# Review of a Minibinder Against Precorrin-6B Methylase 2-Like Protein

## The surface being covered

The binder covers a patch of the target where a β-strand runs into a long loop rich in aromatic and apolar residues. Short stretches of neighbouring strand, helix and loop complete the patch. The target is a precorrin-6B methylase 2-like protein from Metallosphaera, and the binder is a 72-residue minibinder. Every structure and outcome below was computed, not measured, so real binding may differ from these model predictions.

Target sequence: MFPLLDDELFKSNIPGPTKQEIRAISISKMRIFPGCKILEIGTGTGAMTSDLERMGCYVVSLEFNDYISLSPGKKIAIGSDFIQALSPNFWVRSAIFDSVFIGGTVNISGSIKLAHNVLKNKGSIVINSFTLDGMSKIVRALTRWFNRFEVIEVQISKAEVLGHHKALVARNPIFIFYASKA

Starting binder sequence: GKEKKEIMLKSQKEAKKYLEENSDKPGLEVTIKNIDTETGELVPIRFYISGKYLDVIIIIIEDNIDYVKENV

In the starting model, the binder's second strand paired with the target's strand through backbone hydrogen bonds from Arg46 to Gln84 and from Tyr48 to Phe82. Binder Ser50 sat in a loop beside target Gly79 and Asp81. The binder's second helix lay along target residues Phe90 to Arg93, with Asp63 and Glu70 forming salt bridges to Arg93. The starting design was the first parent sequence.

## Strand 2 and the Gly79 loop

The first candidate carried three replacements: Asn34Gln, Ile49Val and Ser50Phe. Predicted binding was much weaker, and the parent sequence stayed in place. In the parent, the Asn34 side chain hydrogen-bonded to the backbone of target Asn89, Ile49 only grazed Asp81, and Ser50 bonded to both Gly79 and Asp81. The variant could not be placed reliably on the target. Size is a plausible reason, since phenylalanine is far bulkier than the serine beside Gly79, but the three changes were not separated.

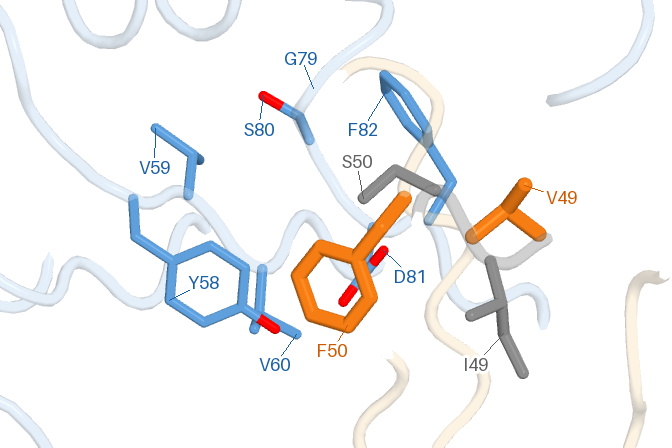
Close-up of Ser50Phe and Ile49Val laid onto the earlier pose, with the old side chains gray, the new ones orange and target residues including Gly79, Asp81 and Phe82 blue. Each close-up shows one of several predicted models, with close polar atoms joined by dashes; the discussion ignores those that don't recur across predictions.

The next candidate combined Pro44Tyr, Arg46Asn and Tyr48Asp. The calculation strongly disfavored it, so the parent sequence was kept. Tyr48 had packed against target Ile68, Lys74 and Phe82, while Pro44 made only slight contact with Gln84. No dependable pose came back for the variant. Aspartate is small and charged, so it probably could not replace the tyrosine ring among those neighbours, though the other two changes may have contributed.

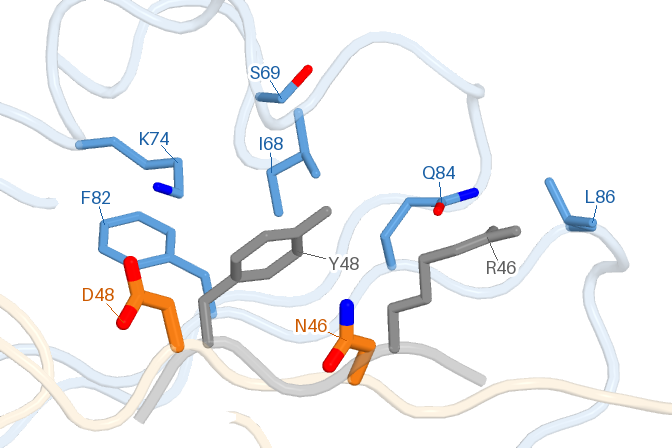
Close-up of Tyr48Asp and Arg46Asn laid onto the earlier pose, with target residues Ile68, Lys74, Phe82 and Gln84.

## Helix 2 and the Phe82 contact

Asp63Glu and Tyr67Trp, both on helix 2, came next. The modelled interaction became much weaker, and the parent sequence did not change. Asp63 had packed on target Trp91, Val92 and Arg93, with a salt bridge to Arg93 and a side-chain hydrogen bond to its backbone. Tyr67 had packed on Trp91. Both replacements keep the general character of the original but are larger, and that added size may be what the site resisted. Which one mattered is unknown.

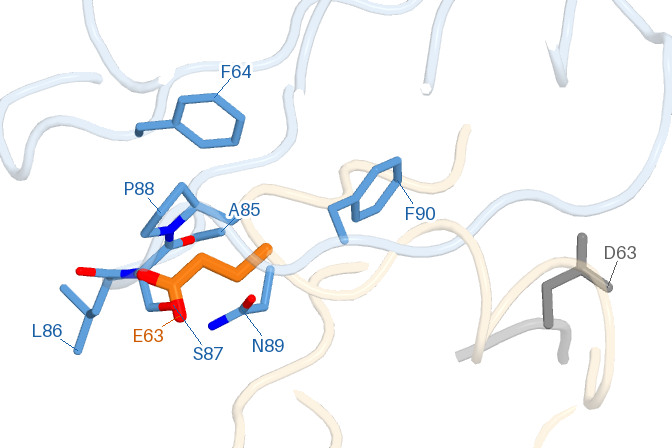
Close-up of Asp63Glu laid onto the earlier pose, with target residues including Leu86, Asn89 and Phe90.

Another candidate paired Tyr48Phe with Tyr53Lys. Predicted binding was essentially unchanged, and the replacements were not carried forward. Phe48 kept every contact of Tyr48: the packing on target Ile68, Lys74 and Phe82, and the backbone pairing with Phe82. This suggests that the ring matters more than the hydroxyl. Lys53 still packed on target Tyr58 but no longer on Lys37, and binder Arg46 lost its additional hydrogen bond to Gln84, at no clear predicted cost.

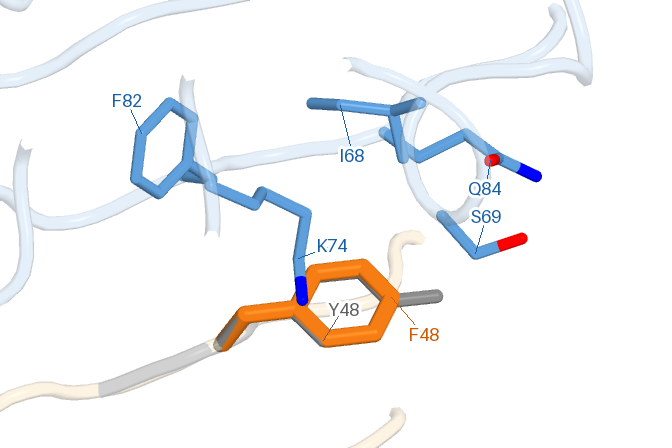
Close-up of Tyr48Phe, with target residues Ile68, Lys74, Phe82 and Gln84.

Tyr48His was then tried with Tyr67Ile. Predicted binding was greatly reduced, leaving the parent sequence as it was. Again the model gave no trustworthy placement. Histidine is aromatic, but smaller and more polar than tyrosine, which may suit target Ile68 and Phe82 poorly. The loss of the Tyr67 ring from Trp91 was a second possible cause, and the pair cannot be divided.

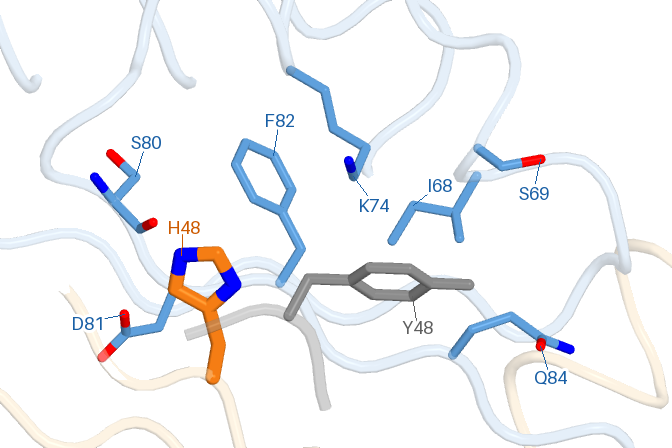
Close-up of Tyr48His laid onto the earlier pose, with target residues including Ile68, Lys74 and Phe82.

The following candidate brought together Asp36Tyr, Arg46Ile and Tyr48Leu. It was far weaker by prediction, and the parent sequence stood. Asp36 had barely met target Asn89, whereas Arg46 and Tyr48 both belonged to the strand pairing. Leucine is apolar but has no aromatic ring, a possible reason for the loss at position 48. The other two changes remain possible causes as well.

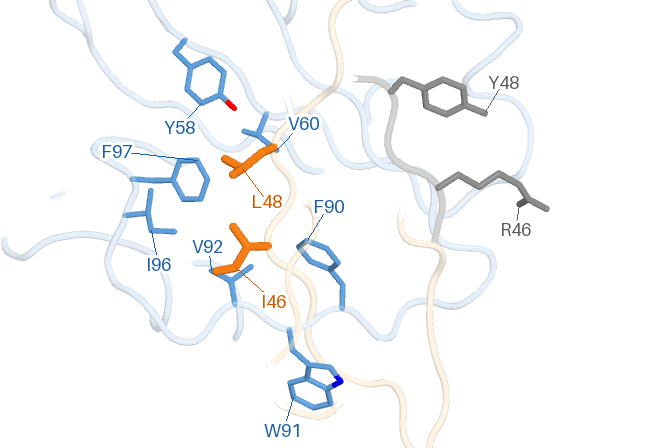
Close-up of Tyr48Leu and Arg46Ile laid onto the earlier pose, with target residues including Tyr58, Trp91 and Ile96.

## From Tyr58 to Ser94

Tyr53His and Asp63Ser formed the next candidate. Predicted binding was improved, and this became the new parent sequence. His53 still packed on target Tyr58 but lost Lys37. Ser63 gave up the salt bridge to Arg93 and the packing on Trp91, while its side chain kept the hydrogen bond to the Arg93 backbone. Binder Ile60 gained packing on Ile83. Overall, the contacts do not account for the gain, and neither replacement can claim it.

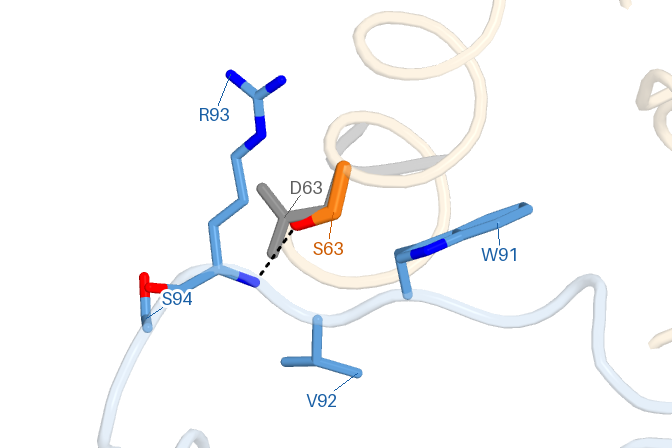
Close-up of Asp63Ser, with target residues Trp91, Val92, Arg93 and Ser94.

On that parent, a candidate combined Ile57Leu with Ser63Asp. The modelled interaction got weaker, though it was not lost, and the parent sequence was retained. Leu57 packed on target Asp81 just as Ile57 had. Asp63 now hydrogen-bonded through its side chain to the backbones of Arg93 and Ser94 and to the Ser94 side chain, but no longer packed on Arg93. Those added bonds leave the weaker prediction unexplained.

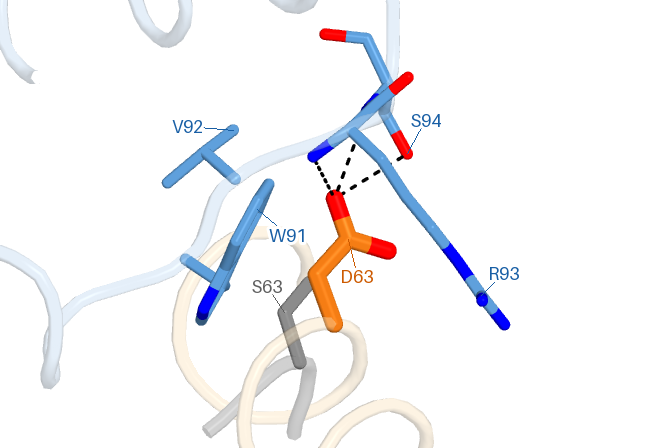
Close-up of Ser63Asp, with target residues Trp91, Val92, Arg93 and Ser94.

Glu29Gln, Tyr48Pro and His53Tyr were tested together next. Predicted binding was much reduced, and the parent sequence did not move. Glu29 had no steady contact with the target, and His53Tyr simply restored the starting residue. Proline is the more likely problem: it has no aromatic ring to pack near Phe82. The combination still prevents a firm assignment.

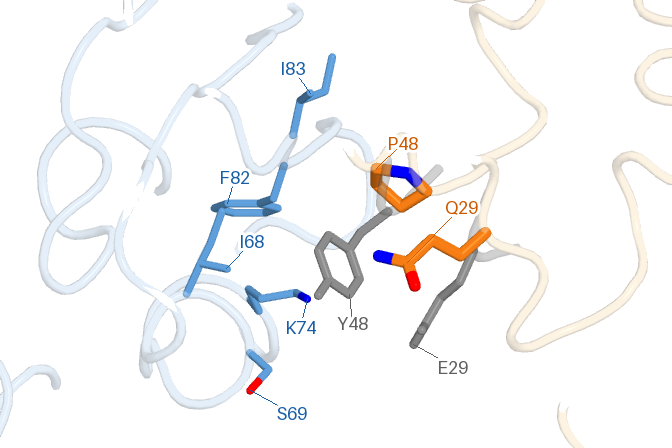
Close-up of Tyr48Pro and Glu29Gln, with target residues Ile68, Lys74, Phe82 and Ile83.

## Around Asn89 and Ala85

A candidate with Asn34Gln and Pro44Tyr followed. The calculation disfavored it heavily, and the parent sequence was kept. In this parent, Asn34 only brushed target Asn89 and Trp91, and Pro44 lightly touched Gln84, Ala85 and Leu86. Both replacements are larger than the residues they displaced, so crowding is a reasonable guess. Each had also been part of an earlier weak candidate, but neither had been tried alone.

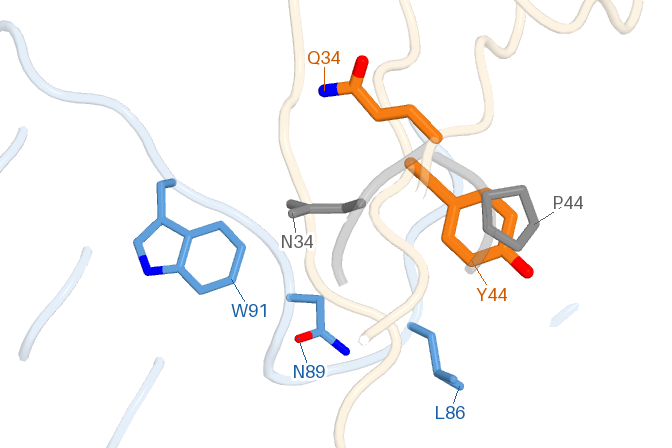
Close-up of Asn34Gln and Pro44Tyr laid onto the earlier pose, with target residues Leu86, Asn89 and Trp91.

Pro44Ile then appeared alongside Tyr67Arg. Predicted binding was again far weaker, with no change of parent sequence. Tyr67 had packed on target Trp91, and Pro44 had its light contacts with Gln84 through Leu86. Isoleucine lacks proline's rigidity, which may matter where the binder strand passes those residues. This candidate alone could not show whether position 44 or 67 was responsible.

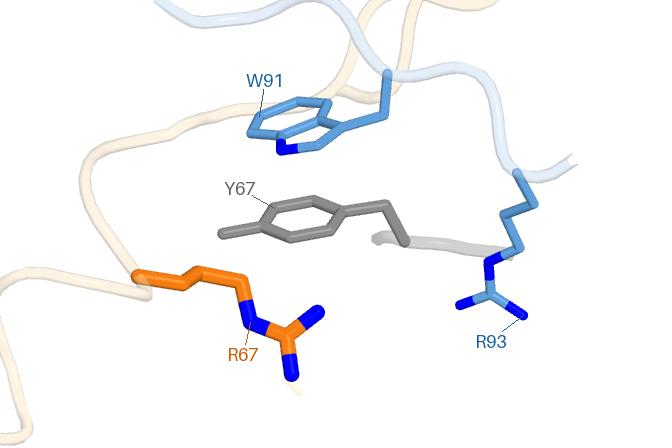
Close-up of Tyr67Arg laid onto the earlier pose, with target residues Trp91 and Arg93.

Next came Phe47Glu, Val56Leu and Ile59Val. The modelled interaction was drastically weaker, and the parent sequence remained. Phe47 had packed on target Ile83, Val56 on Lys37 and Tyr58, and Ile59 had only slight contact with Ser94 and Ile96. Putting a charged glutamate against apolar Ile83 is the likeliest fault, although the two milder changes were never separated from it.

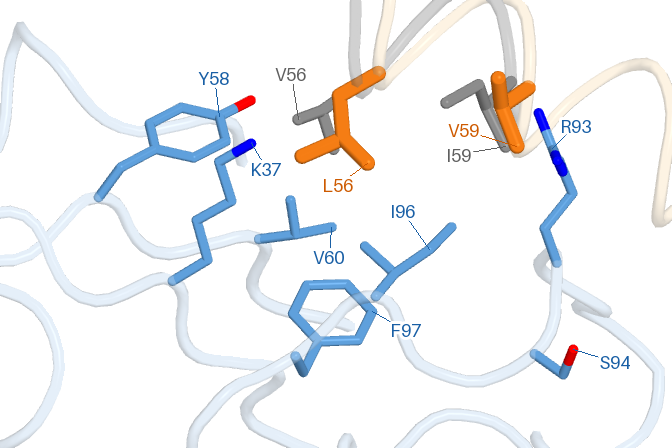
Close-up of Val56Leu and Ile59Val, with target residues including Lys37, Tyr58 and Ile96.

Ile57Val and Tyr67Arg made up another candidate. Predicted binding was about the same, and the parent sequence was not replaced. Val57 kept the packing on target Asp81. Arg67 packed on Asn89 and Trp91, and its side chain hydrogen-bonded to Asn89, including its backbone. Those new polar contacts may have offset the lost aromatic ring. Because Arg67 was tolerated on the same parent here, suspicion for the earlier Pro44Ile and Tyr67Arg failure shifts toward position 44.

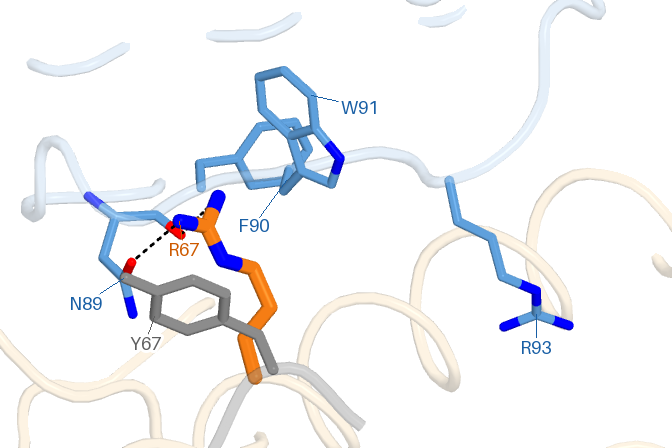
Close-up of Tyr67Arg, with target residues Asn89, Phe90, Trp91 and Arg93.

## Helix 2 beside Arg93, and the Ser50 loop again

Ile7Glu, Thr37Glu and Ser63Asp were introduced together. Predicted binding was far stronger, and this candidate became the parent sequence. Asp63 regained its side-chain hydrogen bonds to Ser94 and to the backbones of Arg93 and Ser94. Binder Val56 gained packing on Ile96, and Val68 on Trp91. Glu37, however, lost the backbone hydrogen bond that Thr37 had made to Asn89, and Glu7 had no steady target contact. Asp63 had made the same contacts in a weaker candidate, so they cannot explain the size of the gain. Exchanging apolar Ile7 for a charged residue may have helped the binder itself, but that is conjecture.

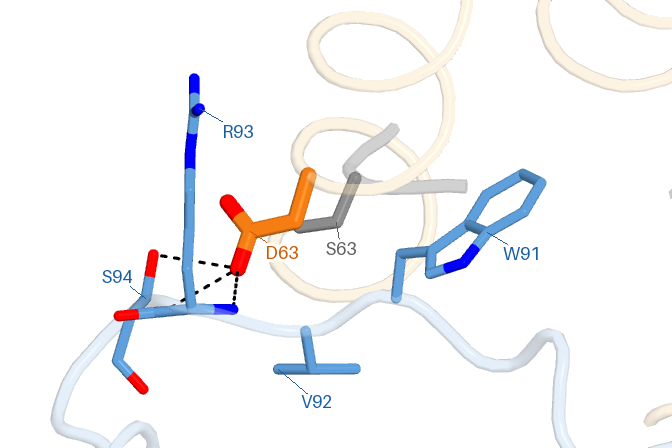
Close-up of Ser63Asp, with target residues Trp91, Val92, Arg93 and Ser94.

Ser50Thr, Lys52Thr and Asp66Tyr were tried on the new parent. Predicted binding was much weaker, and the parent sequence held. Lys52 had packed on target Gly79, and Asp66 had formed a salt bridge with Arg93. Threonine keeps serine's hydroxyl but is larger, so limited space beside Gly79 could again be the reason. The other two changes cloud that reading.

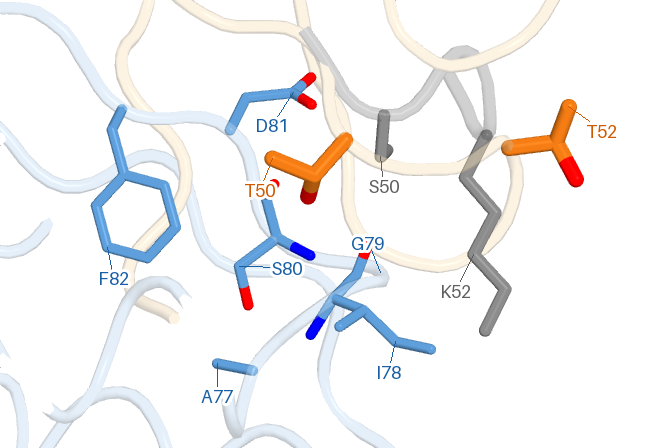
Close-up of Ser50Thr and Lys52Thr laid onto the earlier pose, with target residues including Gly79, Ser80 and Asp81.

A candidate with Ile35Ala and Asp63Ser left predicted binding about level, so the parent sequence was not replaced. Ala35 lost the backbone hydrogen bond that Ile35 had made to target Asn89. Ser63 packed on Val92 but made none of Asp63's hydrogen bonds, and Asp66 lost its salt bridge to Arg93. New packing by Val43 on Leu86 and by Asn64 on Phe90 may have compensated.

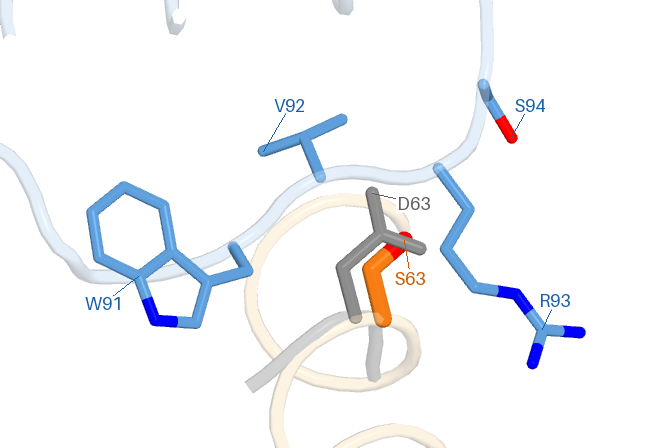
Close-up of Asp63Ser, with target residues Trp91, Val92, Arg93 and Ser94.

Arg46His and Ser50Asn were then combined. The calculation strongly disfavored the pair, and the parent sequence was unchanged. Arg46 had paired with Gln84 through its backbone, and Ser50 had kept its hydrogen bonds to Gly79 and Asp81. Asparagine is polar like serine but larger, which would fit a tight site, though histidine at position 46 may share the blame.

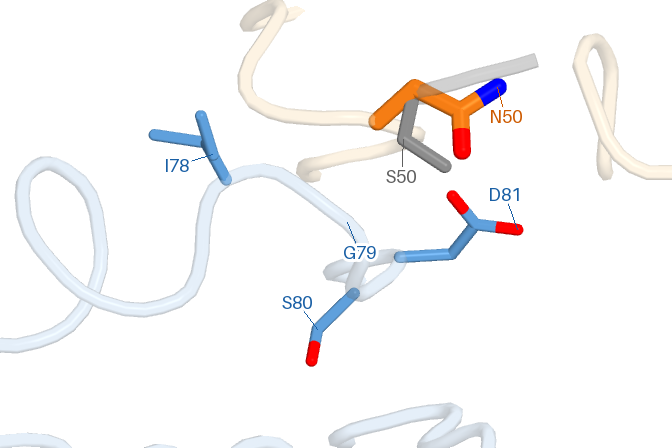
Close-up of Ser50Asn laid onto the earlier pose, with target residues Ile78, Gly79, Ser80 and Asp81.

## The resulting sequence

The overall best was the candidate that introduced Ile7Glu, Thr37Glu and Ser63Asp. Compared with the starting design, it carries Ile7Glu, Thr37Glu and Tyr53His, with Asp63 back to its original identity. Its predicted binding is far stronger than the start's.

Final binder sequence: GKEKKEEMLKSQKEAKKYLEENSDKPGLEVTIKNIDEETGELVPIRFYISGKHLDVIIIIIEDNIDYVKENV

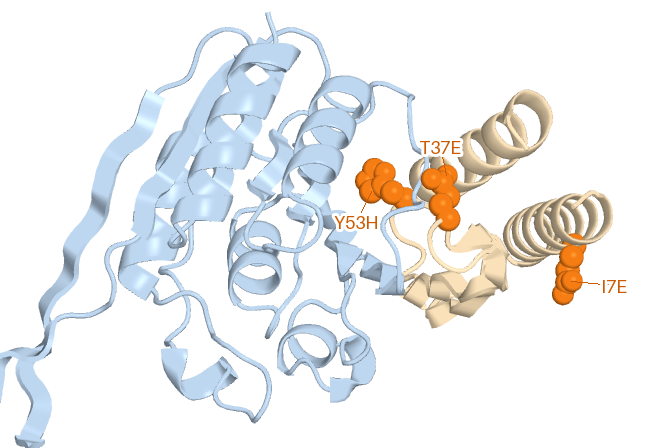
The whole final complex, with the target pale blue, the binder pale orange and the side chains that differ from the start shown as orange spheres.

## What this target wants from a binder

The predictions favor a binder strand that pairs with target Phe82 and Gln84 and carries an aromatic residue at position 48. Tyrosine and phenylalanine both served there, while every candidate with aspartate, histidine, leucine or proline fared far worse, always with other changes present. An apolar Phe47 facing Ile83 is also favored, and a charge there is best avoided.

Serine is the favored residue at position 50, beside Gly79 and Asp81. Phenylalanine, threonine and asparagine all appeared in much weaker candidates, which points to a small polar side chain, though none was tested alone. Keeping Pro44 and Asn34 is similarly advisable. The case is firmer for Pro44, because Arg67, the partner of Pro44Ile, was tolerated elsewhere.

Along helix 2, the predictions favor apolar side chains at positions 56, 57 and 60, facing Tyr58, Asp81, Phe90 and Val92. Position 67 accepted either tyrosine or arginine near Trp91. Acidic residues at 66 and 70 suit Arg93, although losing the Asp66 salt bridge in one candidate had no clear net cost. Position 63 accepted aspartate or serine, with its preference unresolved, and glutamate there appeared only in a much weaker pair. Position 53 tolerated several side chains against Tyr58. The gains that came with Glu7 and Glu37 are worth keeping, but their separate contributions remain open.